# Mutation series for a minibinder against a bacterial acetyltransferase

Target, a bacterial acetyltransferase: MDNWLKQRAMKNQISGASRTFVSCDGPKVLAYYSLASSAVATNAAPGRFRRNMPDPIPAVVLGRLAVDKSLHGQGVGRALVRDAGLRVIQVADTIGIRGMLVHALSDEAREFYLRVEFEPSPIDPMMLMVTLGDLVSSI

Starting binder: SNLDPIYDIEEMNSPDYIRRKLKEEGGELLVRAGEFFSTEEAARKRAEEKKKELEKEGFSVEIIIQQSEFEPLDGSEEDPYFFAFRPRFKGDEQ

This is the structural model for those sequences.
Amino acid sequence: MDNWLKQRAMKNQISGASRTFVSCDGPKVLAYYSLASSAVATNAAPGRFRRNMPDPIPAVVLGRLAVDKSLHGQGVGRALVRDAGLRVIQVADTIGIRGMLVHALSDEAREFYLRVEFEPSPIDPMMLMVTLGDLVSSI
Amino acid sequence: SNLDPIYDIEEMNSPDYIRRKLKEEGGELLVRAGEFFSTEEAARKRAEEKKKELEKEGFSVEIIIQQSEFEPLDGSEEDPYFFAFRPRFKGDEQ
Repeated sequence: MDNWLKQRAMKNQISGASRTFVSCDGPKVLAYYSLASSAVATNAAPGRFRRNMPDPIPAVVLGRLAVDKSLHGQGVGRALVRDAGLRVIQVADTIGIRGMLVHALSDEAREFYLRVEFEPSPIDPMMLMVTLGDLVSSI
Repeated sequence: SNLDPIYDIEEMNSPDYIRRKLKEEGGELLVRAGEFFSTEEAARKRAEEKKKELEKEGFSVEIIIQQSEFEPLDGSEEDPYFFAFRPRFKGDEQ
């Protein structure tokens, strides 16, 4: 049940074209992430994320976040999350976006997002989200 | 960490965008495809498909296959291979 629901929830949450953002050295990509529009059911959101919001809650999925090993240990992953958050904030005044969400596929990934202060869903501990305000202020 | 600049790939890959930028930049442009693969063969196959698509739009295309050692922070499998390309207008080969 849980895997089927998780796969269905991911499909239902991705409602727009994804955009990929890269940091490069010439033709070589050193880091990237993607953003896609989505929505979160209120019962899947933690309290800070769902407070005073409609059902479903408009959000952006942060996907495919990757950093080349040459940049390991330099805080690049955190910097990419911050860059994504600032980019989404630039459009949020126009289209009403509560925050970002991620789907962690490993415990190590989950721990990374916990350290950058994403909060887990009460019904799916591997789905994590953060309001744009909390993300920017936590840096 | 200083990640300057960060590029929006999807806009830069359209034929209309490429055509405009080639005119503006004097015929030189490097485009990053923004697609990642588990093998070099898969990256090359996709790059050749993209090349053929752009050739139908009037471009000549040089493919550049690259590899990084990514650590995916979502816990997914590493997809280290990707490509970039240099489009030119056909007949503008220098």

All structures and outcomes here come from computation, and none has been measured.

## Design 1: Ser68Ile

Against the starting binder, the Ser68Ile variant loses on predicted affinity. Binder Ser68 sits in a loop and hydrogen-bonds to the backbone of target Val29. With isoleucine, the complex cannot be modelled reliably. Losing the hydroxyl and adding bulk are both plausible causes, and the starting binder remains the current lead.

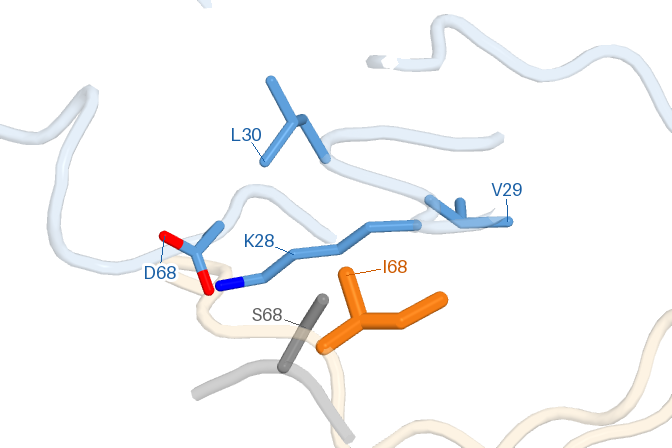
Ser68Ile overlaid on the earlier pose, with the old side chain gray, the new one orange, and target Lys28, Val29, Leu30 and Asp68 blue. Each close-up shows one of several predicted models, with close polar atoms joined by dashes; the text goes by what most predictions agree on, which may be fewer bonds.

## Design 2: Phe82Tyr

For Phe82Tyr, predicted binding is up. Phe82, on the binder's third strand, rests against target Lys28 and Val29. Tyrosine keeps that packing and adds a hydrogen bond to the Val29 backbone, which probably outweighs a lost contact between binder Phe70 and target Leu30. This design becomes the current lead.

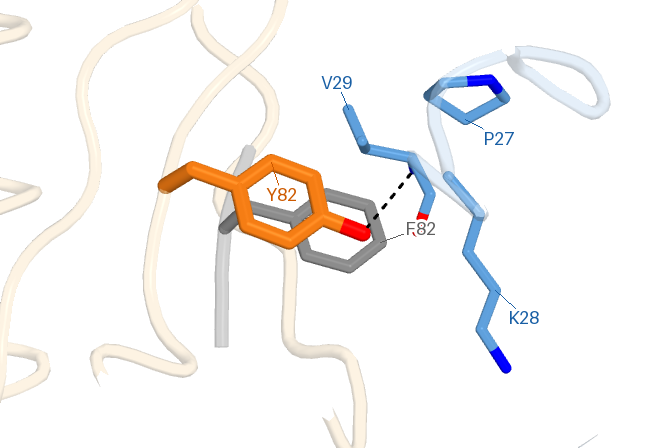
Phe82Tyr beside target Pro27, Lys28 and Val29.

## Design 3: Gln66Glu

When Gln66Glu goes into the binder, computed affinity roughly holds. Either side chain lies against target Pro27 from the binder's first strand, suggesting that this contact is indifferent to the added charge. Contacts shift elsewhere with little net effect, and Gln66 stays.

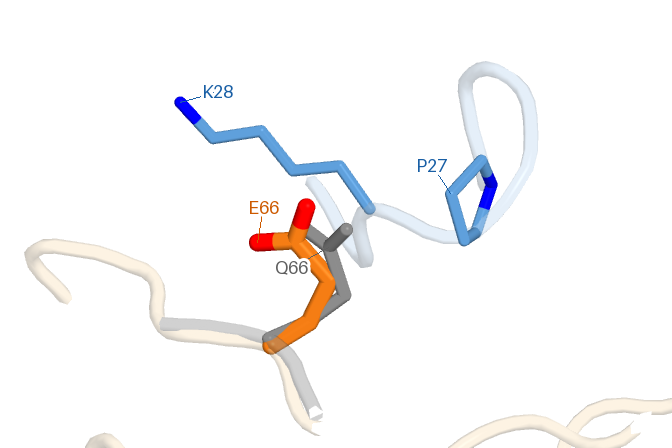
Gln66Glu with target Pro27 and Lys28.

## Design 4: Asp74Pro

Asp74Pro trails the current lead in predicted affinity. Binder loop residue Asp74 forms a salt bridge with target Arg64 and a backbone hydrogen bond with target Leu105. Proline keeps the backbone bond and touches target Arg64, Leu65 and Tyr113, while binder Glu77 takes over the salt bridge. These contacts do not clearly explain the loss, though proline may constrain the loop unfavorably. The mutation is dropped.

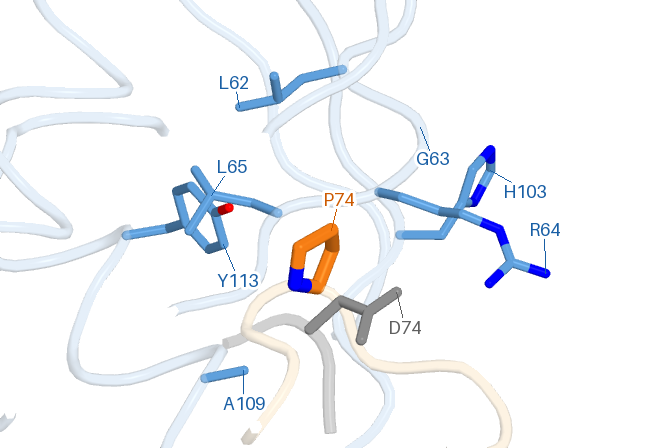
Asp74Pro among target Arg64, Leu65, His103 and Tyr113.

## Design 5: Tyr82Glu

The call for Tyr82Glu is that modelled binding is far down. Binder Tyr82 supplies both ring packing against target Lys28 and Val29 and a hydrogen bond to the latter's backbone. The glutamate variant yields no dependable pose, presumably because a flexible, charged side chain cannot replace the ring. Tyr82 stays.

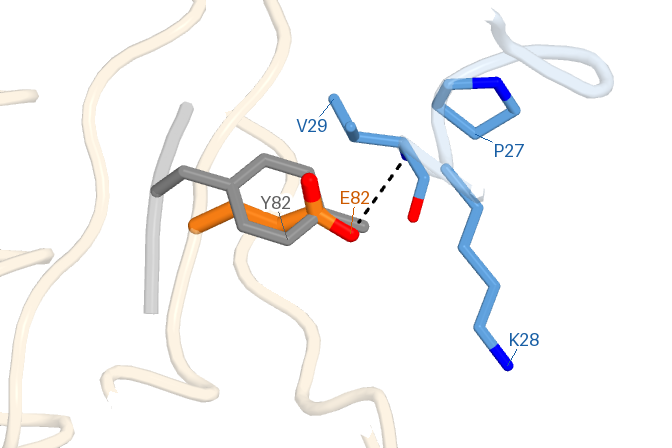
Tyr82Glu near target Pro27, Lys28 and Val29.

## Design 6: Ile9Ala

With Ile9Ala in the binder, predicted affinity rises. Ile9, in the first helix, makes a backbone hydrogen bond with target Thr20 and touches both Thr20 and Val22. Alanine keeps only the Thr20 interactions. Elsewhere, binder Leu73 gains contact with target Val67, and binder Asp74 loses its salt bridge to target Arg64.

The contacts offer no clear reason for the gain, but a large side chain appears unnecessary here. Ala9 joins Tyr82 in the current lead.

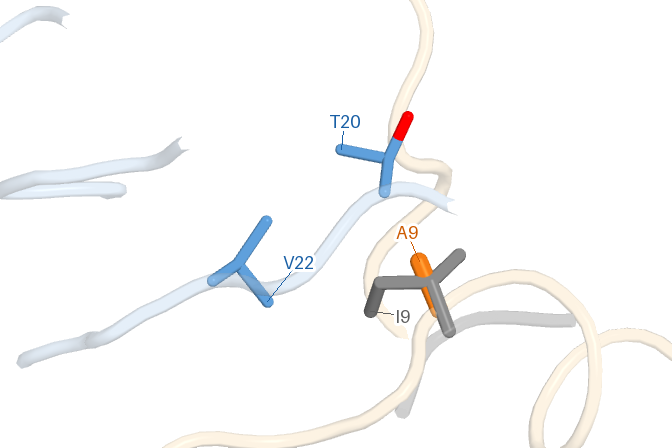
Ile9Ala beside target Thr20 and Val22.

## Design 7: Gln66Glu on the Ala9 background

Against the updated lead, Gln66Glu about ties on predicted affinity. Glutamate again meets target Pro27 as glutamine does, reinforcing the impression that charge matters little here. The current lead keeps Gln66.

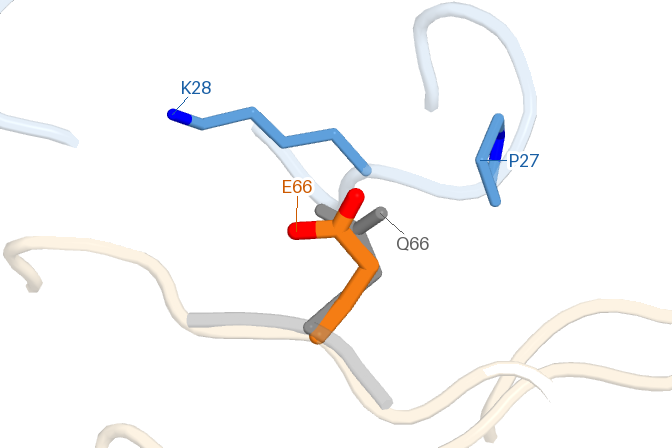
Gln66Glu next to target Pro27 and Lys28.

## Design 8: Ser68Phe

For Ser68Phe, computed binding is sharply down. Phenylalanine trades the hydrogen bond to the target Val29 backbone for packing against target Lys28. New polar contacts appear elsewhere, but binder Leu30, Gln66 and Glu69 lose interactions with target Gly26, Pro27 and Asp68, respectively. Together with Ser68Ile, this suggests a site suited to a small hydrogen-bonding residue. Ser68 stays.

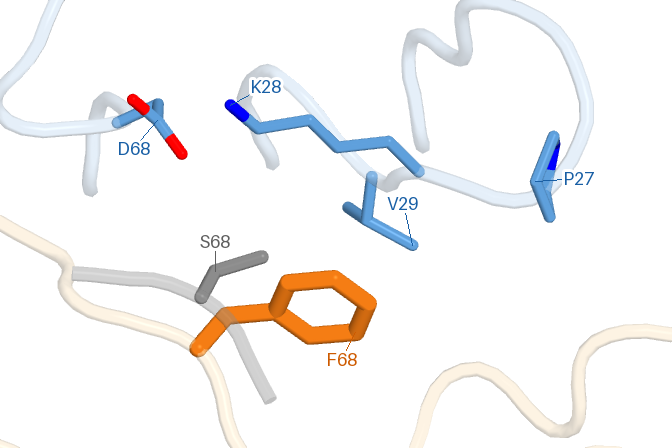
Ser68Phe with target Pro27, Lys28, Val29 and Asp68.

## Design 9: Tyr82Trp

Putting Tyr82Trp into the binder lowers its expected affinity. Tryptophan still covers target Lys28 and Val29 but lacks tyrosine's bond to the Val29 backbone, and binder Gln66 and Ala84 lose touch with target Pro27. Of the residues tried here, only tyrosine combines a ring with that bond, which likely explains its advantage. It is retained.

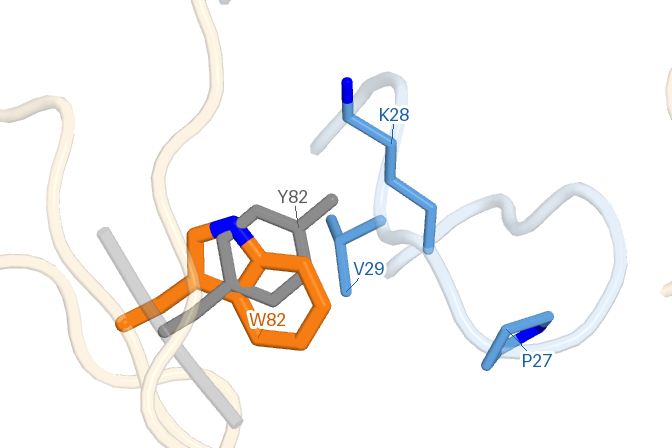
Tyr82Trp alongside target Pro27, Lys28 and Val29.

## Design 10: Leu3Phe

Leu3Phe is about level with the current lead in modelled affinity. Leu3, in the binder's N-terminal loop, lies against Val76, Ala79 and Leu80 on a target helix. Phenylalanine keeps the Val76 and Leu80 contacts, so this patch seems to accept either hydrophobic residue. Leu3 stays.

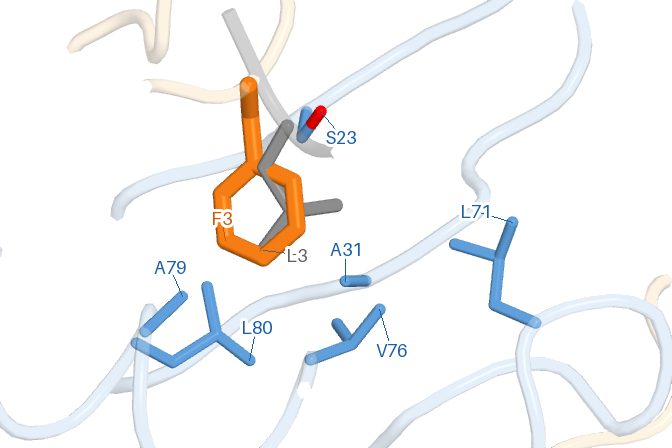
Leu3Phe near target Ser23, Val76, Ala79 and Leu80.

## Design 11: Pro72Met

The call for Pro72Met is that predicted binding is up. Pro72, on the binder's second strand, only grazes target Leu65 and Ala66, whereas methionine packs against target Arg64 and Ala66. The longer side chain may fill the interface better, and removing proline may also relax the strand. Binder Leu3 gains a hydrogen bond to the target, while binder Arg32 and Glu69 each give one up. Met72 is carried forward with Ala9 and Tyr82.

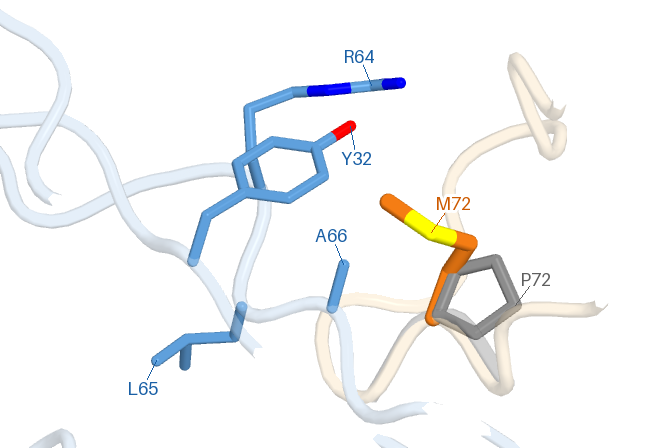
Pro72Met among target Tyr32, Arg64, Leu65 and Ala66.

## Design 12: Glu71Asp

With Glu71Asp, expected affinity is essentially unchanged. Glu71, on the binder's second strand, pairs its backbone with target Val67 and hydrogen-bonds to target His72. Aspartate preserves both interactions and also touches target Lys69, so the shorter acid appears sufficient. The current lead keeps Glu71.

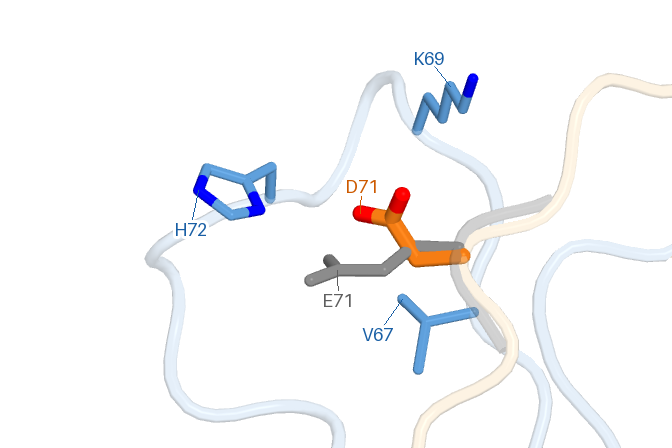
Glu71Asp with target Val67, Lys69 and His72.

## Design 13: Glu71Leu

Against the current lead, Glu71Leu loses heavily on predicted affinity. No trustworthy pose emerges, so the new contacts are unknown. Leucine's side chain cannot hydrogen-bond to target His72 as both acids do, suggesting that this polar contact matters. The mutation is dropped.

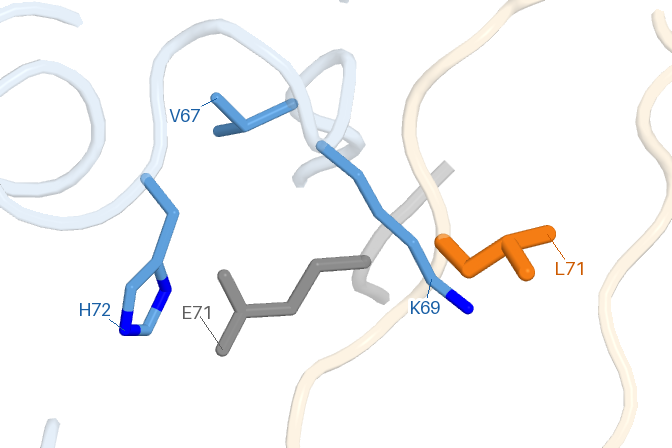
Glu71Leu overlaid on the earlier pose, near target Val67, Lys69 and His72.

## Design 14: Phe70Glu

For Phe70Glu, modelled binding is steeply down. From the binder's second strand, Phe70 nestles against target Val29, Tyr32 and Ala66. Glutamate replaces that packing with a hydrogen bond to Tyr32, probably poor compensation for putting a charge on a largely nonpolar surface. Phe70 stays.

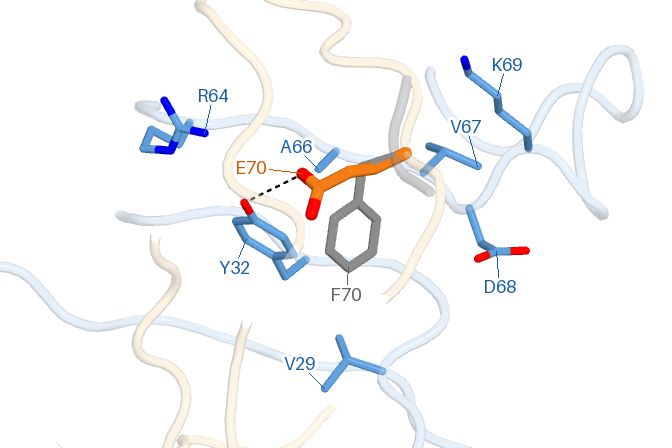
Phe70Glu beside target Val29, Tyr32, Ala66 and Val67.

## Design 15: Leu30Phe

When Leu30Phe enters the binder, predicted affinity roughly holds. Both residues contact target Gly26 and Pro27 from a binder loop. Nearby binder Arg32 gains contacts while binder Leu3 and Ala9 shed some, and the larger ring brings no evident benefit. Leucine is retained.

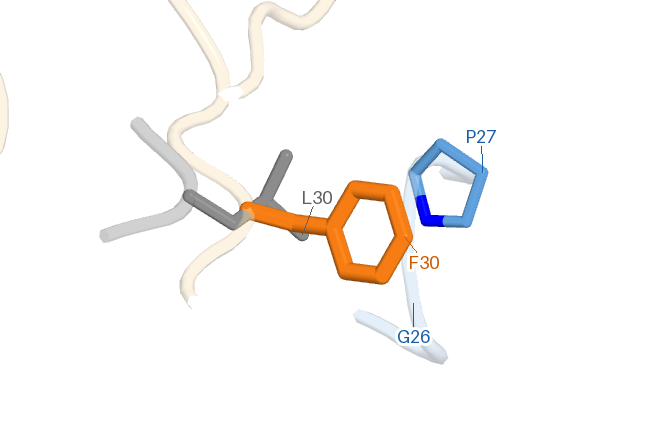
Leu30Phe next to target Gly26 and Pro27.

## Design 16: Leu73Pro

Leu73Pro falls far behind the current lead in computed affinity. Binder loop residue Leu73 forms a backbone hydrogen bond with target Leu65 and packs against target Leu65, Val67 and Phe112. Proline still touches Leu65 and Phe112, but the backbone bond disappears, as do the bonds from binder Asp74 to the backbones of target Arg64 and Leu105. Proline's missing amide hydrogen and rigid ring probably disrupt pairing along this stretch. Leu73 stays.

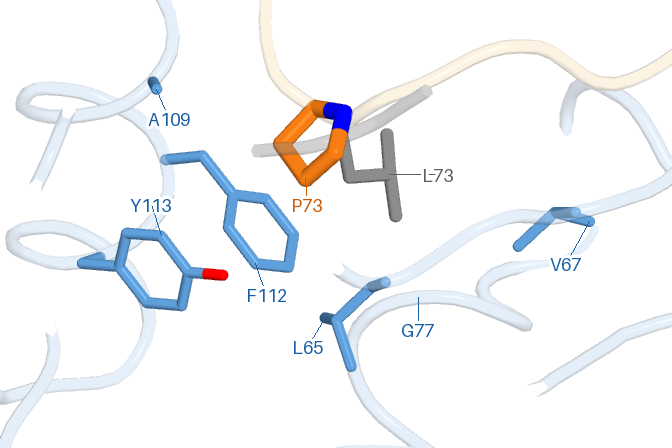
Leu73Pro among target Leu65, Val67, Phe112 and Tyr113.

## Design 17: Leu30Ile

The call for Leu30Ile is that predicted binding is about flat. In this binder loop, isoleucine keeps leucine's contact with target Pro27 but loses target Gly26. As with phenylalanine, the exact hydrophobic shape seems unimportant, and the current lead is unchanged.

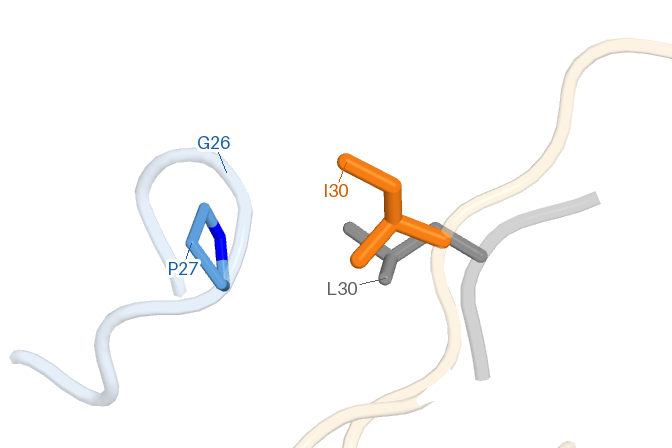
Leu30Ile beside target Gly26 and Pro27.

## Final design: Ile9Ala, Pro72Met and Phe82Tyr

The best design of the series carries these three mutations and ranks far above the starting binder in predicted binding, with a confidently modelled interface.

Final binder: SNLDPIYDAEEMNSPDYIRRKLKEEGGELLVRAGEFFSTEEAARKRAEEKKKELEKEGFSVEIIIQQSEFEMLDGSEEDPYYFAFRPRFKGDEQ

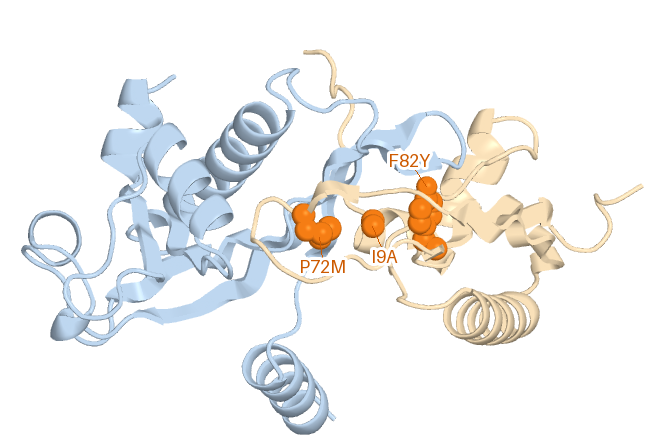
The final complex, with the target pale blue, the binder pale orange, and the Ala9, Met72 and Tyr82 side chains as orange spheres.

## What this target wants from a binder

The predictions favor an interface built around binder residues 68–74, with backbone pairing to target Leu65, Val67, Lys69 and Leu105. Along this stretch they prefer a small hydroxyl residue at 68, a nonpolar ring at 70, either acid at 71 for target His72, methionine over proline at 72, leucine at 73 and aspartate at 74. At binder position 82, tyrosine does best, apparently by combining packing with a bond to the target Val29 backbone.

The binder's N-terminal segment adds backbone pairing with target Thr20 and Val22, and alanine is favored over isoleucine at position 9. Binder positions 3 and 30 tolerate the hydrophobic alternatives tried, and 66 accepts glutamine or glutamate.

The predictions argue against bulky hydrophobic residues at binder position 68, glutamate at 70 or 82, tryptophan at 82, leucine at 71, and proline at 73 or 74.